The starting design is a nanobody directed at the Fe-S cluster assembly protein IscX from Anaerolineae. No binding is measured here; every structure and every effect is a computed prediction.

Target sequence: MSHQPDCEPLTWEGTHALALALHEAHPQVNLDEVSLEQLRQWVLALPCFVDDPALAHEGLLMAVLREWLEIVLEEAVSR

Starting design: QVQLQESGGGLVQAGGSLRLSCAASGTIGRIGNAGWYRQAPGKERELVAGILSTGPGLYADSVKSRFTISRDNAKNTVYLQMNSLKPEDTAVYYCAAELKSDPYKFYWGQGTQVTVSS

Here is the predicted structure of the unmutated complex.
């Protein structure tokens, strides 16, 4: 199966979409243990990520991390 | 199982402030990721604010700039500072947290009532 399911291109500006993809890839993450450099590396490893690695600013990474935390905390409501 | 305890709720006039505390008792371990949630009568419980152990917070749009989540890791406590309160903030407020030793289980408090009168 060399062809994967279609996926939307992921870019730094799509912070919510990045967070969803990260959560799918790391469903048992402990966000307290994730540094911004680890987060950057995980974003760059996403199969659908197509943006320039050099554009990863701390502010963008913090926005992605906040979106990811929101996903985790909203899951707590539905459990 | 009641292992988190909220305090600081009460009755306050619109425009006023309250500070909620969420303390972990005894043997449950150190608080990791945490959130404050609220539930008004007839509504679903909703996330109000969240915080990582390293300090960054997030907020629902309805409370941005008015509420501040913070933590004191030495006291194993999470806070919600609520300023410029409005009647629509009236709800039971709950805290929930993961423990660092068990990051996939959320522990919930029993809730504290906040009532904002106009």
């Amino acid at each position: 199966m060399s062809h994967q399911p279609d996926c939307e291109p992921l870019t730094w500006e799509g912070t919510h979409a990045l967070a969803l993809a990260l959560h799918e890839a790391h469903p048992q993450v402990n966000l307290d243990e994730v540094s911004l450099e680890q987060l950057r590396q995980w974003v760059l490893a996403l199969p659908c990520f197509v943006d320039d690695p050099a554009l990863a600013h701390e502010g963008l990474l913090m926005a992605v991390l906040r979106e990811w935390l929101e996903i985790v905390l909203e899951e707590a409501v539905s459990r | 199982q009641v292992q988190l305890q909220e305090s600081g709720g009460g009755l306050v006039q619109a425009g006023g402030s309250l500070r909620l505390s969420c303390a972990a008792s005894g043997t449950i371990g150190r608080i990791g990721n945490a959130g404050w949630y609220r539930q008004a009568p007839g509504k679903e419980r909703e996330l109000v604010a969240g915080i990582l152990s390293t300090g960054p917070g997030l907020y629902a749009d309805s409370v941005k700039s008015r509420f501040t989540i913070s933590r004191d890791n030495a006291k194993n406590t999470v806070y919600l500072q609520m300023n410029s309160l409005k009647p629509e903030d009236t709800a039971v407020y709950y805290c929930a947290a993961e423990l660092k030793s068990d990051p996939y289980k959320f522990y919930w408090g029993q809730g504290t009532q906040v009532t904002v009168s106009s």

Numbering runs sequentially along each chain and follows no antibody scheme. The nanobody lies across a largely hydrophobic helical face of the target and a neighbouring loop. Along the helical face, its CDR2 residues Leu52, Pro56 and Leu58 cover target Met62, Leu65, Leu69 and Glu70. Further on, framework residues Tyr37, Leu47 and Trp108 join Phe106 of CDR3 over target Val72, Leu73, Ala76 and Val77. At the loop, binder Asn33 and Ser53 hydrogen-bond to target Asp32, while binder Pro103 and Tyr104 meet target Asn30 and Gln28.

Each trial changes the nanobody and is compared with the working design, the best found up to that point.

## Trial 1: positions 35 and 50

With Gly35Ser in CDR1 and Gly50Asn in CDR2, predicted binding is weaker. Both glycines lie at the edge of contact with target Leu73. Ser35 stays there, but Asn50 presses against target Leu69 and Leu73, and binder residues 33, 52 and 56 lose packing. The added side chains may prop the surfaces apart, so both glycines stay.

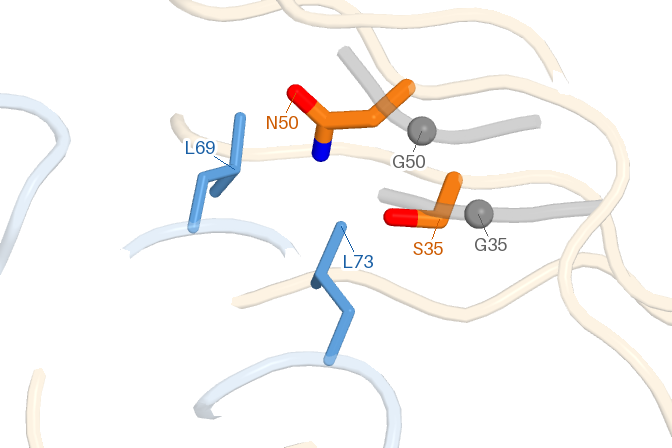
Gly50Asn and Gly35Ser near target Leu69 and Leu73, with old side chains gray, new ones orange and target residues blue. The close-ups each come from a single predicted structure, whose polar contacts are dashed; the description keeps to bonds found in a majority of the models.

## Trial 2: position 33

Asn33Ile, in CDR1, outperforms the starting design in silico. The asparagine's backbone hydrogen bond to target Asp32 disappears, but isoleucine packs against that residue, keeps target Leu69 and reaches Leu73. A nonpolar side chain seems better suited to lying beside these leucines. Ile33 enters the working design.

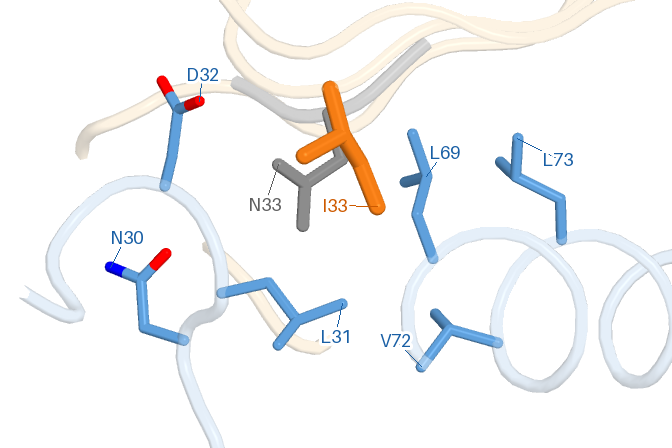
Asn33Ile among target Asp32, Leu69 and Leu73.

## Trial 3: positions 32 and 52

Gly32Tyr and Leu52Gln together make predicted affinity fall sharply. Tyr32 gains packing on the target loop and a hydrogen bond to target Glu33. Gln52 bonds to the backbone of target Leu31 but gives up the leucine's packing on Leu31 and Leu65. Binder Lys100 also loses its salt bridge to target Asp32. The new polar bonds apparently cannot repay these losses, and the pair is dropped.

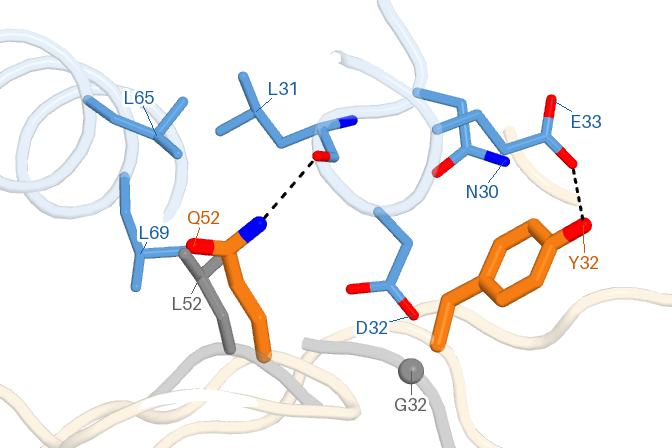
Leu52Gln and Gly32Tyr with target Leu31, Asp32, Glu33, Leu65 and Leu69.

## Trial 4: positions 53 and 104

Ser53Ala in CDR2, with Tyr104His in CDR3, leaves predicted binding about the same. Alanine lacks the hydroxyl that bonds to target Asp32, though the backbone bond survives. Histidine keeps the tyrosine's contacts with target Gln28 and adds a hydrogen bond. The changes may cancel or may each matter little; neither is kept.

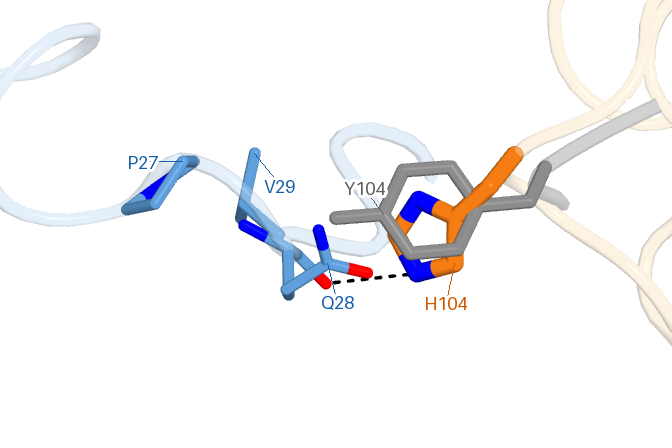
Tyr104His beside target Pro27, Gln28 and Val29.

## Trial 5: positions 35 and 58

The variant carrying Gly35Asp and Leu58Lys is expected to be a much weaker binder. It cannot be placed reliably on the target, so its contacts are unknown. Charges arrive near target Leu73 and where binder Leu58 covered target Leu69 and Glu70. Burying either could be costly, and both are discarded.

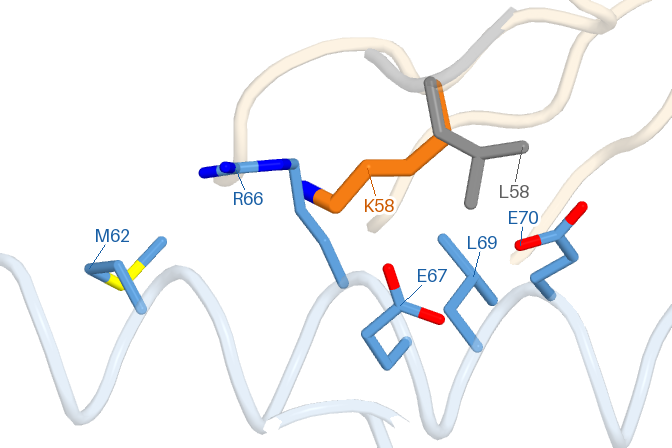
Leu58Lys, laid onto the earlier design's pose, near target Arg66, Leu69 and Glu70.

## Trial 6: position 104

Tyr104Phe has little effect on predicted affinity. The hydrogen bond to the backbone of target Gln28 goes, while the ring packs against Gln28 and Val29. The hydroxyl appears dispensable, but removing it brings no advantage, and tyrosine stays.

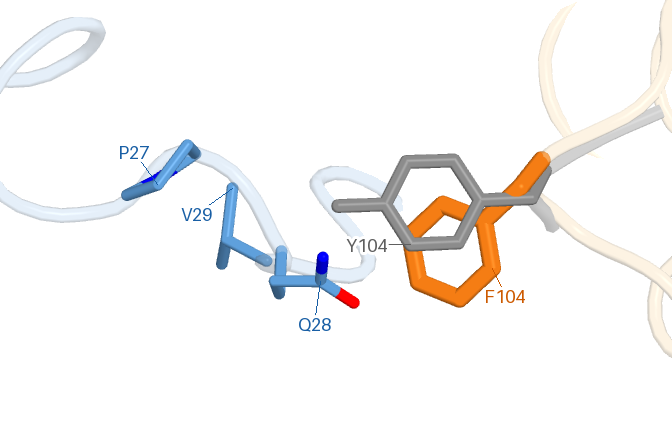
Tyr104Phe against target Gln28 and Val29.

## Trial 7: positions 33, 34 and 58

Combining Ile33Leu, Ala34Ile and Leu58Ile gives much the same performance in silico. Leu33 holds target Leu69 but lets go of Asp32 and Leu73, whereas Ile58 adds target Arg66 to its contacts. Ile34, like alanine, only grazes target Leu73. These hydrophobic exchanges seem tolerated as a set, though none is adopted.

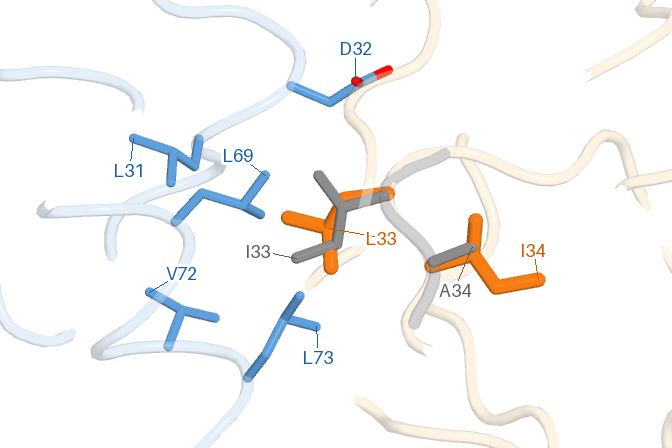
Ile33Leu and Ala34Ile near target Asp32, Leu69 and Leu73.

## Trial 8: positions 33 and 35

The substitutions Ile33Val and Gly35Ser cause the modelled interface to deteriorate. The shorter valine retains only target Leu69, and serine now sits against target Leu73. Leu33 shed the same contacts in trial 7 without a net penalty, which casts suspicion on crowding by Ser35 without proving it. The working design is unchanged.

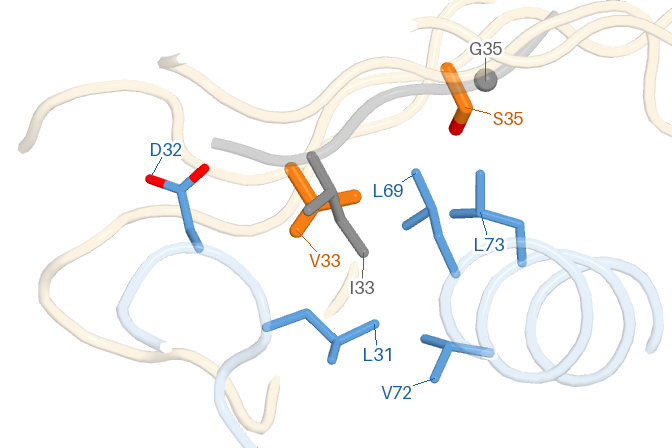
Ile33Val and Gly35Ser facing target Leu69 and Leu73.

## Trial 9: positions 34, 51 and 52

Ala34Gly, Ile51Val and Leu52Ile jointly underperform in silico. The smaller residues at 34 and 51 withdraw from an already faint contact with target Leu73. Ile52 keeps target Leu69 but trades Leu31 and Leu65 for Asp32. Isoleucine branches closer to the backbone than leucine, so shape may matter here as well as hydrophobicity. All three are set aside.

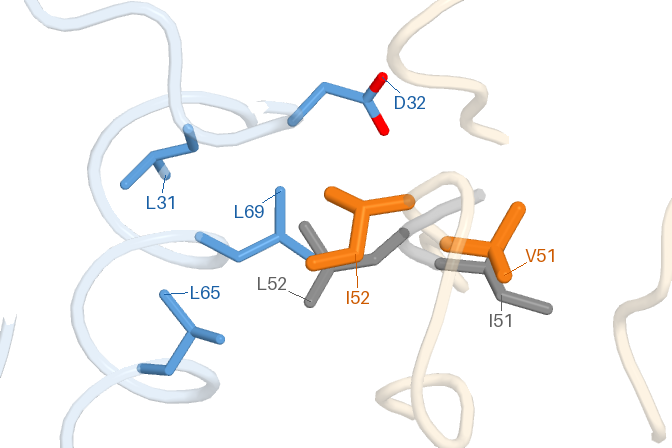
Leu52Ile and Ile51Val with target Leu31, Asp32, Leu65 and Leu69.

## Trial 10: positions 57 and 58

With Gly57Ala and Leu58Thr in CDR2, predicted affinity rises. The contacts do not explain why: Ala57 brushes target Arg66 as glycine did, and Thr58 covers target Leu69 and Glu70 as leucine did. Alanine may stiffen the loop, or threonine may suit a partly polar site. Both are carried forward.

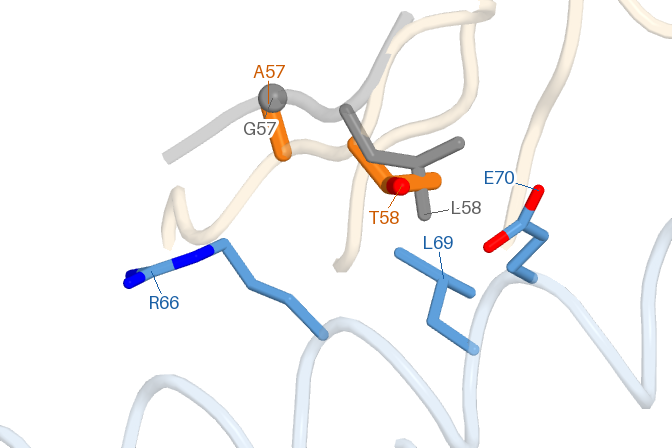
Leu58Thr and Gly57Ala beside target Arg66, Leu69 and Glu70.

## Trial 11: positions 52 and 56

Leu52Asn paired with Pro56Tyr makes predicted binding far weaker. Tyr56 keeps target Met62 and extends to Leu65, but the short, polar Asn52 no longer packs firmly on anything. As in trials 3 and 9, the loss of leucine's hold on target Leu31 and Leu65 is a likely cause, although the bulky tyrosine may contribute. The pair is rejected.

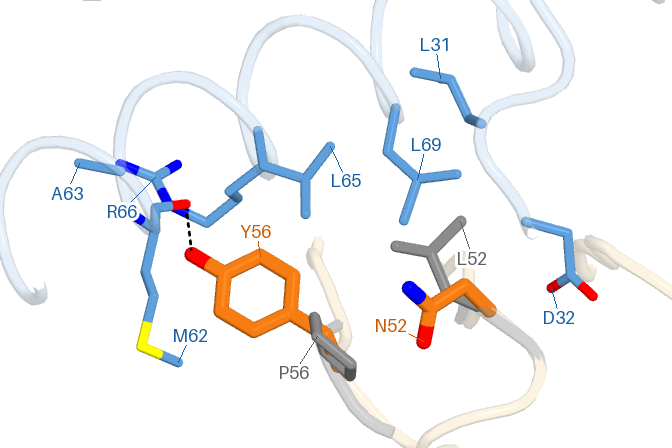
Pro56Tyr and Leu52Asn near target Leu31, Met62, Leu65 and Leu69.

## Trial 12: positions 33 and 53

Introducing Ile33Tyr and Ser53Glu yields what is expected to be a weaker binder. Tyr33 touches more of the helical face, but Glu53 replaces a side-chain hydrogen bond to target Asp32 with a nearby negative charge. Binder Glu98 also ends up near that aspartate, the Lys100 salt bridge breaks, and residues 103 and 104 loosen on the target loop. Repulsion plausibly outweighs the extra packing, and neither substitution is retained.

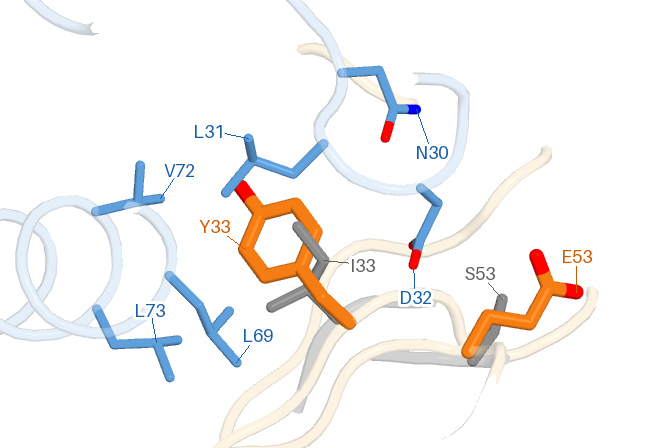
Ile33Tyr and Ser53Glu around target Asp32, Leu69, Val72 and Leu73.

## Trial 13: positions 56 and 103

After Pro56Ser and Pro103Tyr, predicted affinity holds roughly steady. Serine only skims target Met62, where proline packed. Tyr103 adds target Val29 to the existing Asn30 contact, though binder Tyr104 loses its hydrogen bond. Gains and losses may balance, and both prolines remain in place.

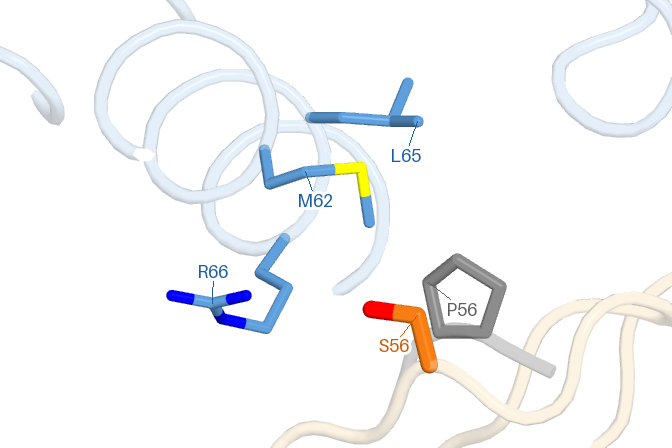
Pro56Ser near target Met62, Leu65 and Arg66.

## Trial 14: position 104

Tyr104Gln performs on a par with the working design in silico. Glutamine makes only glancing contact with target Gln28 and Val29, and the salt bridge from binder Lys100 is absent. The aromatic ring evidently contributes little that is essential. The substitution is not taken up in this trial.

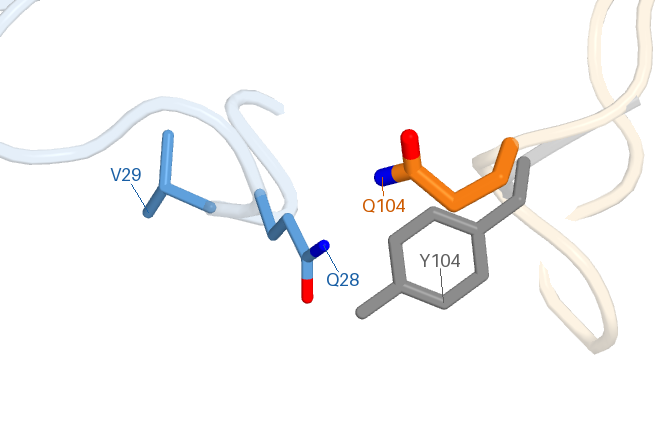
Tyr104Gln next to target Gln28 and Val29.

## Trial 15: positions 33 and 104

Ile33Thr and Tyr104Glu leave the modelled interface neither better nor worse overall. Threonine, branched like isoleucine, still packs on target Leu73 and hydrogen-bonds to Asp32, so it may serve both the nonpolar and polar sides of this site. Glu104 finds no lasting partner, and the Lys100 salt bridge is again missing. The working design stands.

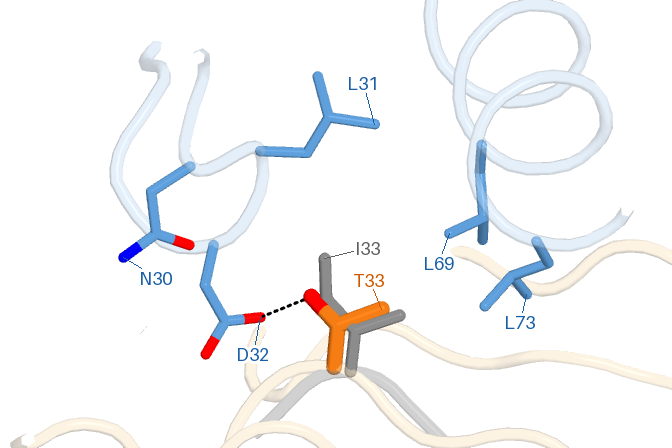
Ile33Thr with target Asp32, Leu69 and Leu73.

## Trial 16: positions 56, 102 and 104

When Pro56Val, Asp102Glu and Tyr104Gln are made together, the modelled interface improves. Valine preserves the packing on target Met62, and residue 102 has no steady contact in either form. Gln104 now packs on target Gln28, hydrogen-bonds to the backbones of Gln28 and Val29, and uses its own backbone to bond to target Arg79. Binder Phe106 gains target Val72.

Since Tyr104Gln alone was neutral, the gain appears to need at least one of its companions, perhaps through a shift in loop position. All three join the working design.

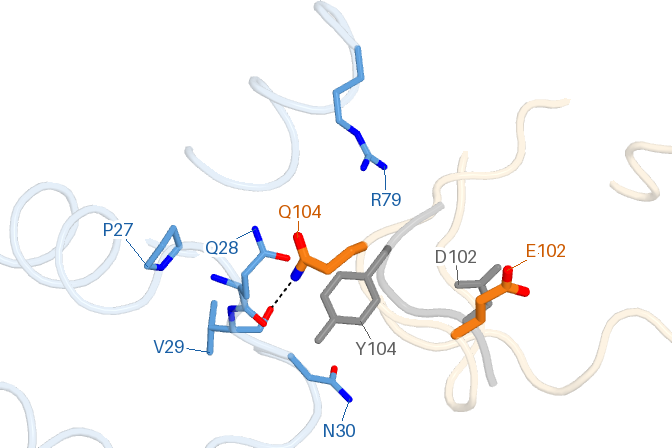
Tyr104Gln and Asp102Glu near target Gln28, Val29 and Arg79.

## Trial 17: positions 50 and 106

Gly50Thr with Phe106Leu underperforms by a wide margin in silico. Leu106 loses target Val72, and binder Tyr37 loses both its hydrogen bond to the backbone of target Leu73 and its packing on Leu73 and Val77. Thr50 itself makes little contact, and new contacts at binder residues 33, 58 and 59 fail to compensate. Either a smaller anchor at 106 or added bulk at 50 could tilt the nanobody, so both are left out.

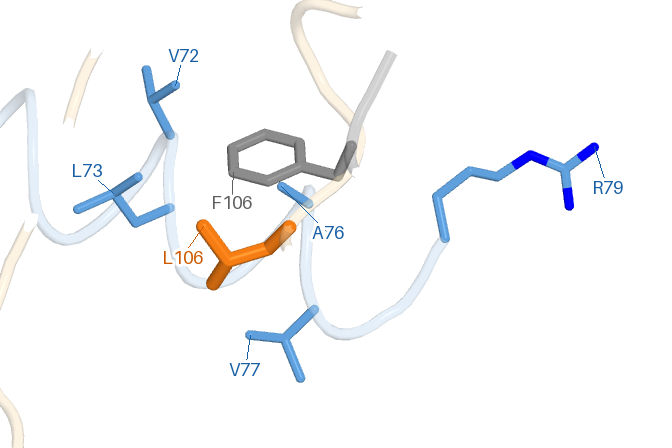
Phe106Leu over target Val72, Leu73 and Ala76.

## Trial 18: positions 53, 98 and 104

Under Ser53Arg, Glu98Ser and Gln104Leu, predicted binding is essentially unchanged. Arg53 keeps the backbone bond to target Asp32 and lies against it, but forms no salt bridge. Residue 98 still has no stable partner. Leu104 retains target Gln28 and Arg79 while losing the hydrogen bonds to the loop backbone, which suggests those bonds are not indispensable. None is carried forward.

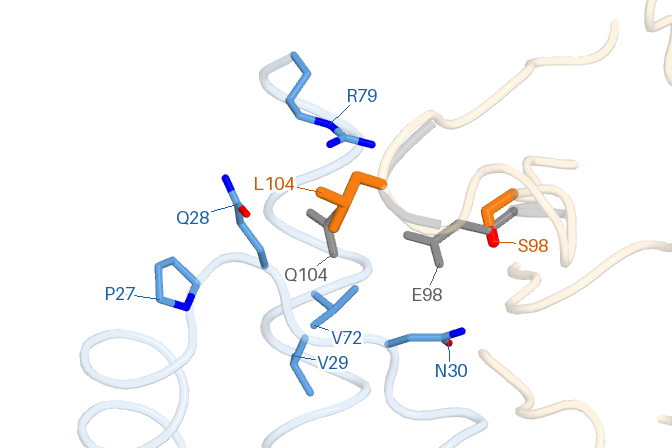
Gln104Leu and Glu98Ser near target Gln28, Val29 and Arg79.

## Trial 19: position 35

Gly35Asn alone lowers predicted affinity steeply. Asparagine pushes against target Leu73, which binder Ile33 and Tyr37 then cease to pack on; Ile33 also loses target Leu31. Glycine probably leaves the room Leu73 needs to nestle among these neighbours, a reading consistent with the serine and aspartate variants. Gly35 is retained.

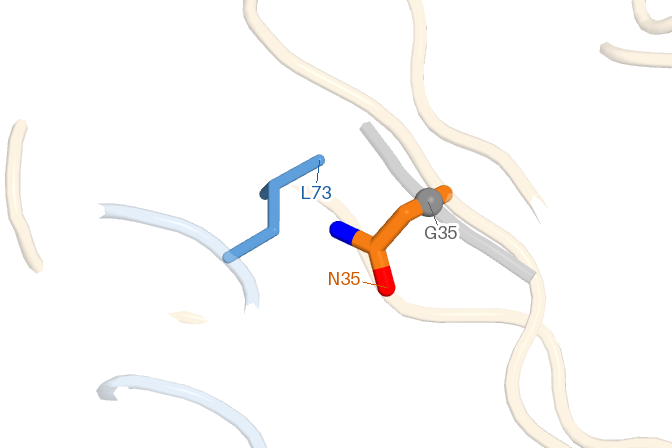
Gly35Asn against target Leu73.

## The final design and what the target favors

The best design is that of trial 16, which carries Asn33Ile, Pro56Val, Gly57Ala, Leu58Thr, Asp102Glu and Tyr104Gln. It is expected to be a much stronger binder than the starting design, and its interface is modelled with confidence.

Final design: QVQLQESGGGLVQAGGSLRLSCAASGTIGRIGIAGWYRQAPGKERELVAGILSTGVATYADSVKSRFTISRDNAKNTVYLQMNSLKPEDTAVYYCAAELKSEPQKFYWGQGTQVTVSS

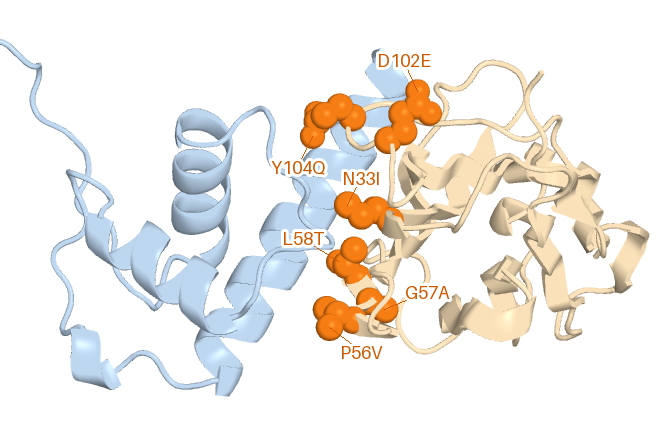
The whole final complex, with the target pale blue, the binder pale orange and side chains that differ from the start as orange spheres.

The predictions favor close hydrophobic cover of the target's helical face, centred on Leu73. Binder Ile33, Tyr37, Leu47 and Phe106 surround that residue, with Trp108 on target Ala76 and Val77, although Tyr37, Leu47 and Trp108 were never varied. Position 33 suits a medium-sized side chain such as isoleucine. Leucine is favored at 52, over target Leu65 and Leu69, and phenylalanine at 106, though both were replaced only in combination. The compact Val56, Ala57 and Thr58 suit the stretch from target Met62 to Glu70.

At the loop, the models favor polar partners for target Asp32, supplied by binder Ser53 and Lys100, although neither side-chain bond appears essential. Position 104 accepts varied chemistry, with glutamine hydrogen-bonding well in the final setting.

The predictions argue most clearly against any of the tested side chains at binder position 35 and, on less direct evidence, against bulk at 50, a polar residue at 52 or negative charge beside target Asp32. They favor leaving glycine where it lets the larger hydrophobic side chains reach the target.